Interviewer: The target is an FeS cluster biogenesis domain-containing protein from Eubacteriales, possibly just one domain of it: MSIELTQAAKDQLDKMLSDDRYMRIALNKTGCCNFTLDFYVDRMRSKDELIDVDGYGFLISELEKPILDSVVKIDYGRKGIFKDFRAVMR

The starting binder is a nanobody, numbered sequentially along its chain: QVQLVESGGGLVQPGGSLRLSCAASGSISLIIYMGWYRQAPGEQRESVASMTSGGSTTYADSVKGRFTISRDNAKNTVALQMNSLKPEDTAVYYCHAFILQGNYFRLYWGQGTQVTVSS

Here is the predicted structure of the unmutated complex.
Amino acid sequence: MSIELTQAAKDQLDKMLSDDRYMRIALNKTGCCNFTLDFYVDRMRSKDELIDVDGYGFLISELEKPILDSVVKIDYGRKGIFKDFRAVMR
Amino acid sequence: QVQLVESGGGLVQPGGSLRLSCAASGSISLIIYMGWYRQAPGEQRESVASMTSGGSTTYADSVKGRFTISRDNAKNTVALQMNSLKPEDTAVYYCHAFILQGNYFRLYWGQGTQVTVSS
């Protein structure tokens, strides 16, 4: 897995993460068969896989693995009137 | 709207070969993965083989060395080459895809194609 973080993403992660807090990448169901990819701070649980992304710890489940194979980088930037993380796809 | 169209099923003798094909059409930004599940009567649907957009493949242990998944990105198709077929391979085979469509990821299933391995 060769995902890189933009500098903006690294800067934001440095503000948000701590020793027992990681960035979770999760599929959220938004309808019958529709999903979005969300980012939020969380603690590691027994079902999680902790992966290293450009020196930072991210939490995933088996559901996100195929998506991450298609991700080139993770950025942090404008999303409407707010800023948020997003995955840049191949 | 995305549609998955399967082809290539049929009746074959033990030891024979079949090639399944599945074409995805519609509003597609990126195919995250495509692959095949199968379901025999009275059994649960099981994963057979899948391939991600990056080319990573996964196979069920029962088909490793006999089945090969491949793709044609220009046609948004995936194929399953099934060699050395056994009676226990008899099932309905379903194409399955997880597709980025606009800002959403969505699951799609094909209609299924029957594969029967019998003398």

Designer: All structures and outcomes here come from computation, not from laboratory measurement.

Interviewer: The first mutant is Leu30→Ile + Ser53→Asn. In the binder, Leu30 of CDR1 rests against target Met89, and Ser53 of CDR2 hydrogen-bonds to target Ser70. What happens?

Designer: The pair is computed to be neutral, so the starting design remains the current lead. Ile30 keeps the Met89 contact, while Asn53 only grazes target Ser70 and Arg90. Binder Phe105 also picks up target Thr36. The lost hydrogen bond may be worth little, or may be offset.

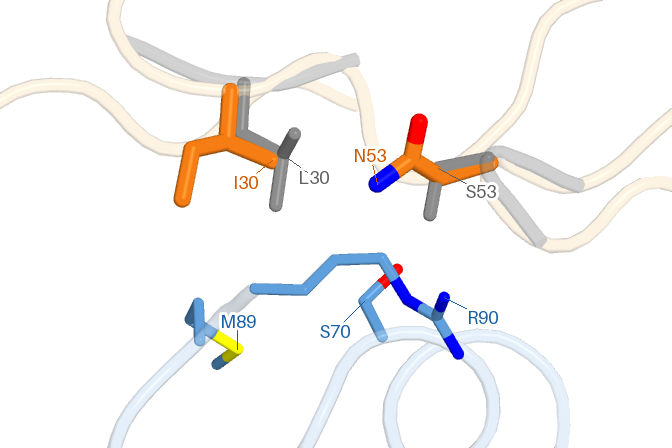
Leu30→Ile + Ser53→Asn near target Ser70, Met89 and Arg90, with old side chains gray, new ones orange and target residues blue. Here and below, any dashes link polar atoms that lie close in one sampled model; the text counts only contacts that most of the models share.

Interviewer: What about Ser53→Tyr + Leu100→Val? Ser53 has that bond to Ser70, and Leu100, in CDR3, just brushes target Met89.

Designer: This mutant is computed to be favorable and becomes the current lead. Tyr53 lies against target Arg90, and Val100 settles against Met89. Binder Arg106 gains a hydrogen bond to target Asn34, while binder Ser56 loses one to target Asp69. Aromatic rings pair well with arginine, and valine may fit more snugly than leucine, but neither edit can be credited separately.

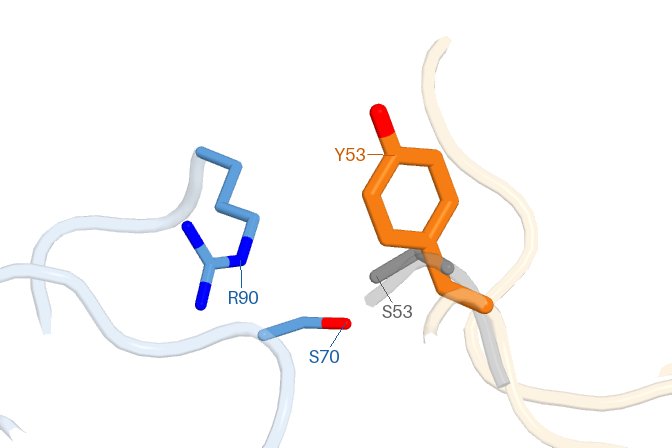
Ser53→Tyr with target Ser70 and Arg90.

Interviewer: With those carried forward, how does Leu30→Ile do alone? The leucine still touches target Met89.

Designer: It is computed to make no real difference, and the current lead stays. Ile30 contacts target Arg90 instead of Met89. The two side chains are equally large and hydrophobic, so this looks like an even trade of neighbors.

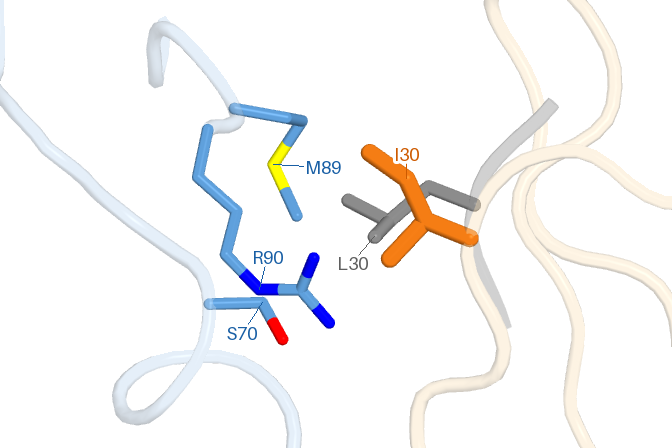
Leu30→Ile beside target Ser70, Met89 and Arg90.

Interviewer: Next is Phe98→Leu + Tyr104→Asn, both in CDR3. Phe98 sits against target Leu27, Phe35 and Ile67, and Tyr104 against target Asn34.

Designer: Together they are computed to be neutral and are not kept. Leu98 holds on to Phe35 and Ile67 but no longer reaches Leu27. Asn104 only skims target Phe35 and Thr36. Apparently neither aromatic ring is essential in this design.

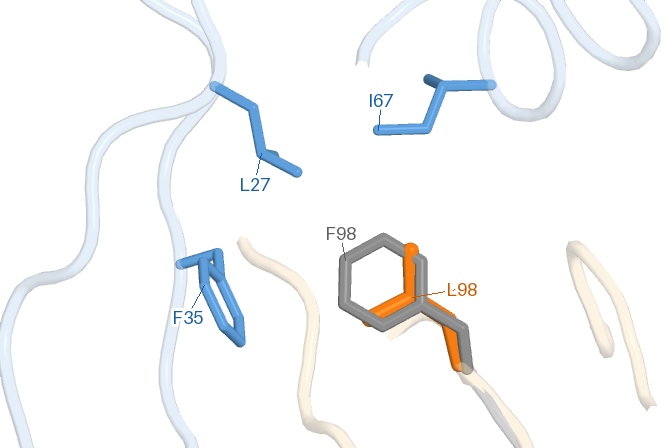
Phe98→Leu with target Leu27, Phe35 and Ile67.

Interviewer: And Phe98→Leu by itself, at that same hydrophobic patch?

Designer: The computed effect is again negligible, leaving the current lead in place. Here Leu98 touches only target Ile67. Leucine preserves the nonpolar character of the position, which may be enough, though the contacts don't explain why the reduced coverage costs so little.

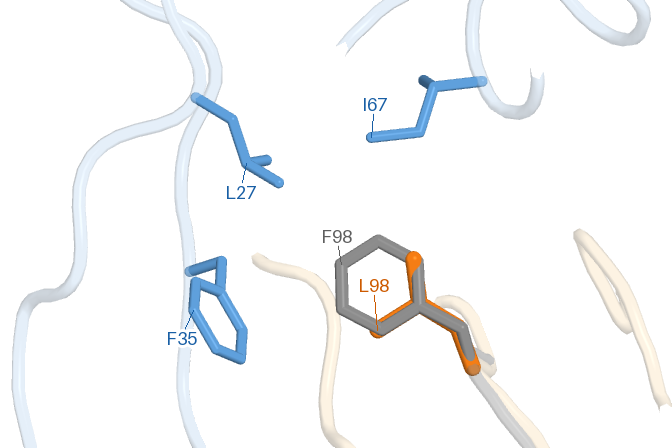
Phe98→Leu alone, shown with target Leu27, Phe35 and Ile67.

Interviewer: Back in CDR1, Ile32 nestles against Pro66 and Ile67 on a target helix. What does Ile32→Tyr do?

Designer: It is computed to be strongly unfavorable and is dropped. The prediction no longer places the nanobody reliably, so there are no new contacts to describe. I infer that isoleucine matches this nonpolar surface closely, and that a long ring with a hydroxyl tip cannot take its place.

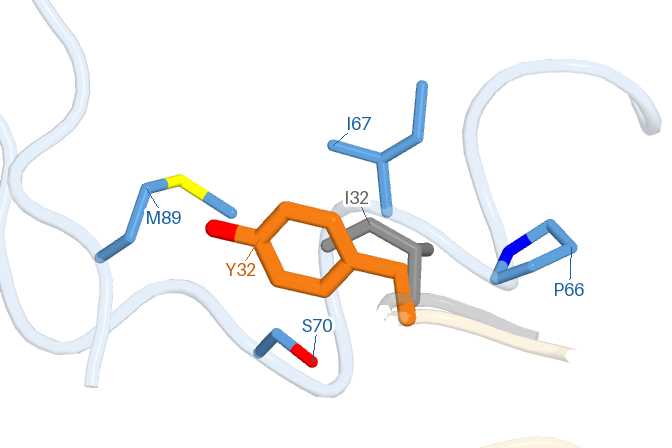
Ile32→Tyr overlaid on the earlier design's pose, with target Pro66, Ile67, Ser70 and Met89.

Interviewer: Consider Ile32→Arg + Leu107→Thr. Ile32 has its helix contacts, and Leu107, in CDR3, makes a backbone-to-backbone hydrogen bond with target Cys33.

Designer: That combination is computed to be very unfavorable, so the current lead stands. No dependable binding geometry emerges. Arginine would bring a charge to a hydrophobic contact, while threonine could in principle keep the backbone bond. That makes position 32 my suspect, but the edits aren't separated.

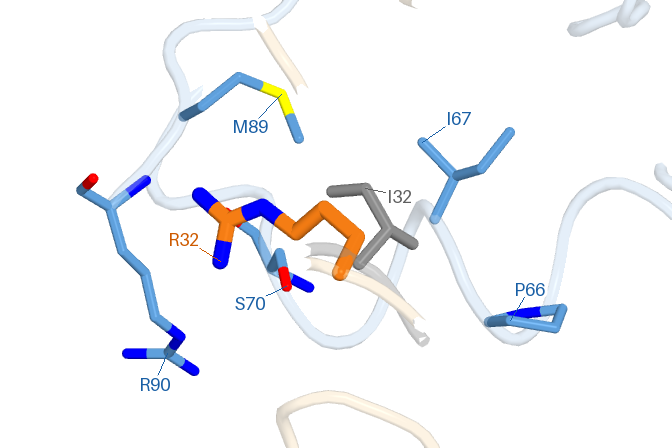
Ile32→Arg superimposed on the earlier design's pose, near target Pro66, Ile67, Ser70, Met89 and Arg90.

Interviewer: How about Thr58→Asn? That CDR2 threonine has no consistent contact with the target.

Designer: The edit is computed to be neutral and is left behind. Asn58 makes no lasting contact either. Exchanging small polar residues away from the interface probably gives the target little to respond to.

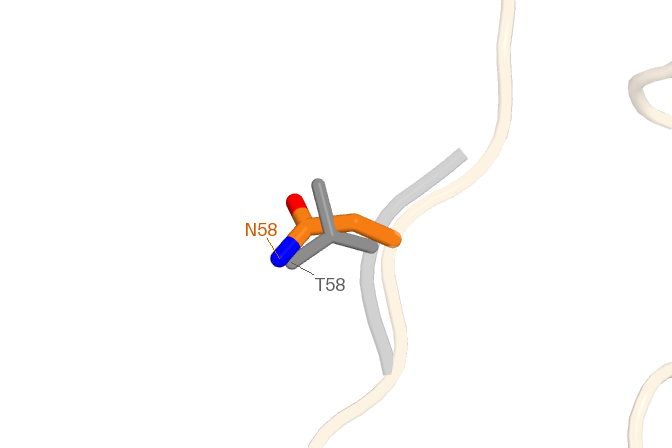
Thr58→Asn, with no target residue near enough to be drawn.

Interviewer: Then comes Phe105→Trp in CDR3. The backbone of Phe105 hydrogen-bonds to that of target Phe35, and the residue touches target Phe35, Thr36, Ile67 and Met89.

Designer: Tryptophan is computed to be highly unfavorable, and Phe105 stays. The arrangement of the complex becomes uncertain. Phenylalanine is surrounded by mostly hydrophobic neighbors, so the larger double ring probably doesn't fit, and making room could pull the backbone away from its partner strand.

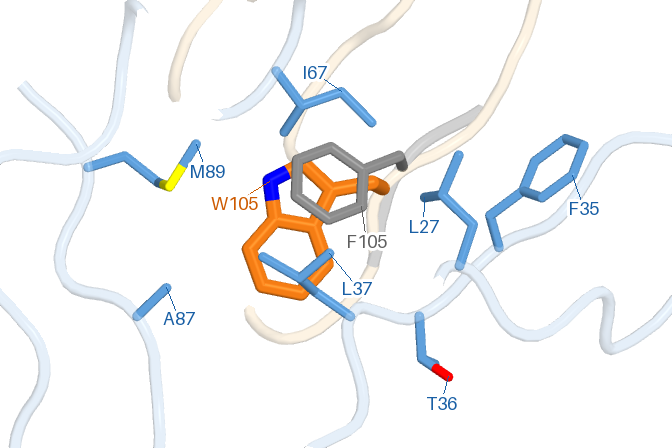
Phe105→Trp among target Leu27, Phe35, Thr36, Leu37, Ile67, Ala87 and Met89.

Interviewer: What of Ile32→Gln + Phe98→Met? Both original residues touch target Ile67, with Ile32 also on Pro66, and Phe98 on Leu27 and Phe35.

Designer: A large unfavorable effect is computed, and neither edit is kept. The model cannot settle on a trustworthy pose. Since position 98 tolerates leucine, a polar glutamine against the helix seems the likelier problem, although methionine may contribute.

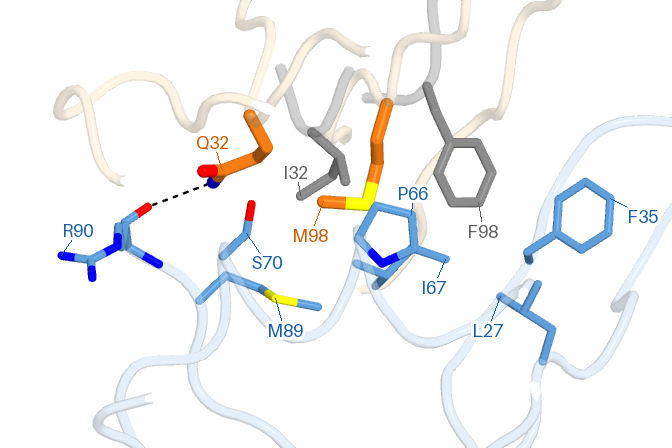
Ile32→Gln + Phe98→Met with target Leu27, Phe35, Pro66, Ile67, Ser70, Met89 and Arg90.

Interviewer: Take Ile32→Val + Asn103→His. Ile32 is on target Pro66 and Ile67, while Asn103, in CDR3, only lightly meets target Thr36.

Designer: This too is computed to be strongly unfavorable, so the current lead is unchanged. The docking is too uncertain to read contacts from. Valine is just one carbon smaller than isoleucine, so either the fit at position 32 is exacting, or histidine disturbs CDR3, or both.

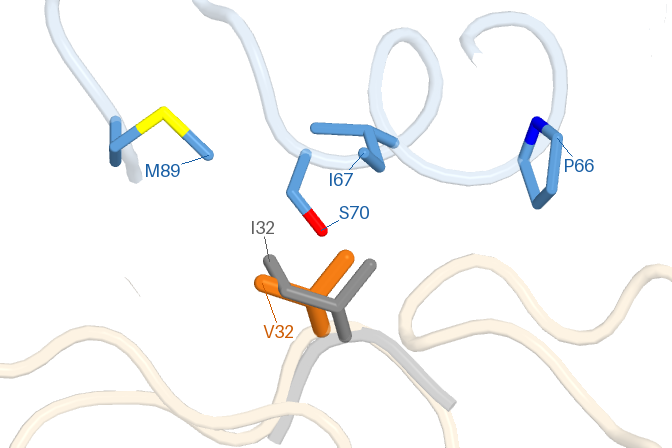
Ile32→Val near target Pro66, Ile67, Ser70 and Met89.

Interviewer: And Ile32→Tyr + Thr52→Val? Thr52, in CDR2, shares target Pro66 with Ile32.

Designer: The pair is computed to be heavily unfavorable and is discarded, again without a reliable placement on the target. Tyr32 alone has the same effect, so it is probably sufficient explanation. Val52 doesn't rescue it, and its own effect remains unknown.

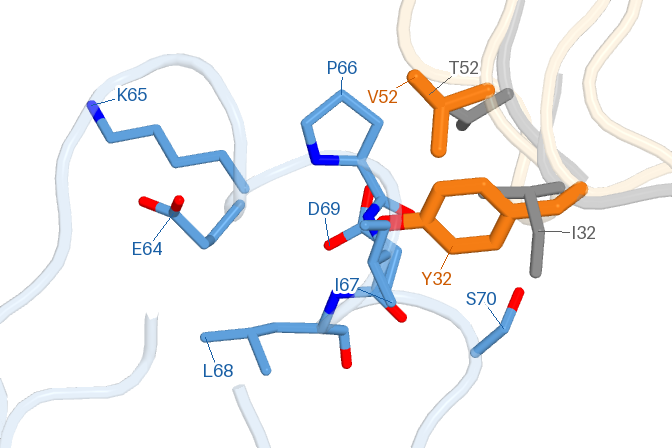
Ile32→Tyr + Thr52→Val laid over the earlier design's pose, along target residues Glu64 through Ser70.

Interviewer: In CDR3, Arg106 leans on target Cys33 and hydrogen-bonds to target Asn34. How does Arg106→Asn fare?

Designer: It is computed to be unfavorable, so the current lead keeps its arginine. Asn106 retains the bond to Asn34 but loses the Cys33 contact, and binder Tyr104 shifts from Asn34 to target Thr36. The hydrogen bond alone seems insufficient, and asparagine may offer too little surface to cover the cysteine.

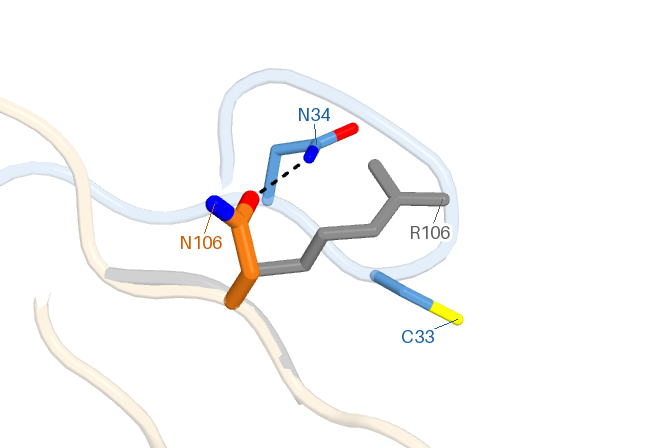
Arg106→Asn with target Cys33 and Asn34.

Interviewer: Now Leu30→Ile + Arg106→His. Leu30 touches target Met89, and Arg106 has those same contacts with Cys33 and Asn34.

Designer: The combination is computed to be favorable, and both edits enter the current lead. His106 lies against Cys33, keeps the Asn34 bond and adds a hydrogen bond to the Cys33 backbone. Ile30 touches both Met89 and Arg90, and the backbone of binder Ile31 hydrogen-bonds to Arg90. Because Ile30 alone is neutral, histidine plausibly matters, with a ring that offers both surface and polar nitrogens. It never appears alone, however, so the two edits may cooperate.

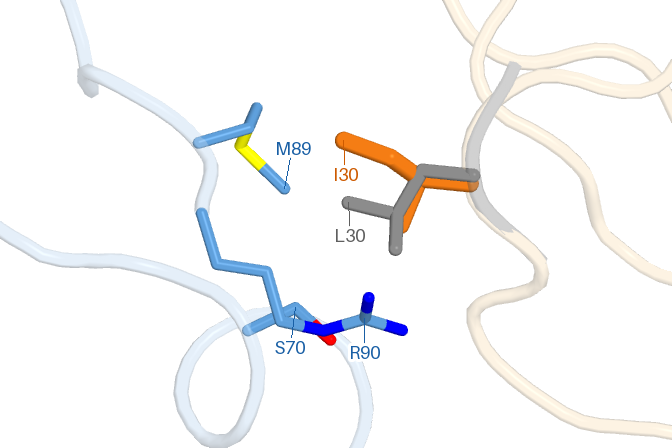
Leu30→Ile, one edit of this pair, with target Ser70, Met89 and Arg90.

Interviewer: From there, what does Val100→Gly do? The valine rests on target Met89.

Designer: Glycine is computed to be favorable, making this mutant the current lead. Gly100 hardly reaches Met89, but binder Asn103 now lies against target Leu37, pairs with it backbone to backbone, and hydrogen-bonds to the backbone of target Phe85. Meanwhile, binder Ile30 and Ile31 lose their Arg90 contacts, and Phe105 stops nestling against target Phe35. Glycine probably gives CDR3 the room or flexibility to extend its pairing along the target strand, outweighing those losses.

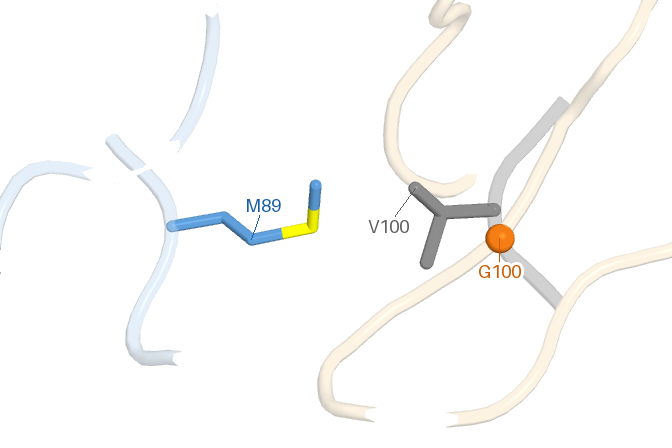
Val100→Gly beside target Met89.

Interviewer: What about Gly100→Arg, where the glycine has only that faint contact with Met89?

Designer: Arginine is computed to be very unfavorable, so Gly100 stays. No convincing pose is found. Leucine and valine both allow a pose here, so the trouble is probably more than the loss of glycine. A long, charged side chain may be hard to accommodate near target Ala87 and Met89.

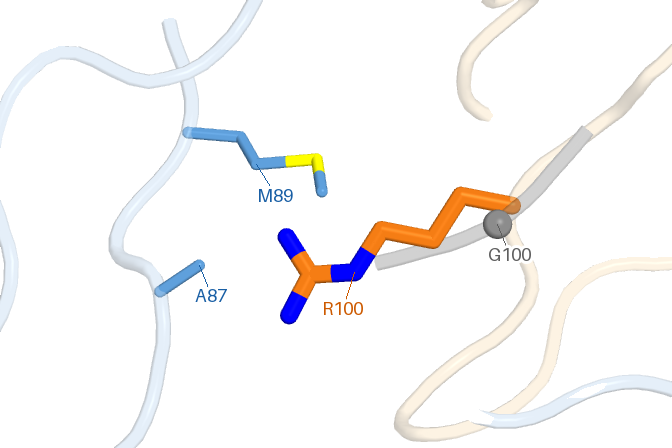
Gly100→Arg near target Ala87 and Met89.

Interviewer: Which design is best overall?

Designer: The one carrying Leu30→Ile + Ser53→Tyr + Leu100→Gly + Arg106→His. It is computed to be far more favorable than the start, with a confidently predicted interface. Its sequence is: QVQLVESGGGLVQPGGSLRLSCAASGSISIIIYMGWYRQAPGEQRESVASMTYGGSTTYADSVKGRFTISRDNAKNTVALQMNSLKPEDTAVYYCHAFIGQGNYFHLYWGQGTQVTVSS

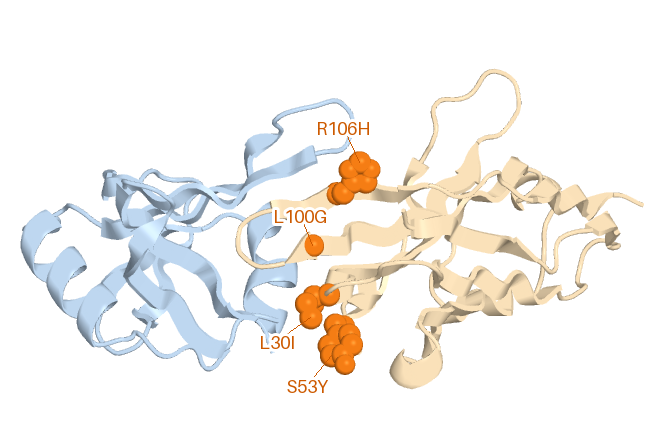
The whole final complex, with the target pale blue, the binder pale orange and side chains that differ from the start as orange spheres.

Interviewer: So what does this target want from a binder?

Designer: The predictions favor a CDR3 that runs along the target's backbone, with binder Asn103, Phe105 and Leu107 pairing with target Leu37, Phe35 and Cys33, respectively. Asn103 also bonds to the backbone at target Phe85 and Ala87, and glycine at binder position 100 appears to permit this arrangement. Position 106 seems to need a side chain that both covers Cys33 and hydrogen-bonds to Asn34, as histidine does.

They also favor closely fitted hydrophobic residues: binder Ile32 on target Pro66 and Ile67, with Thr52 alongside, and binder Phe105 against target Ile67 and Met89. Other binder positions look more forgiving. Position 30 accepts leucine or isoleucine, and 98 phenylalanine or leucine. Tyr104 ends up touching target Thr36 and bonding to Lys79, though it is replaceable in an earlier design. Tyr53 is retained without a steady contact in the final model.

The predictions argue against tryptophan at 105, arginine at 100 and asparagine at 106. Every mutant that replaces Ile32 is computed to be strongly unfavorable, and although only tyrosine is examined alone, that isoleucine is best left in place.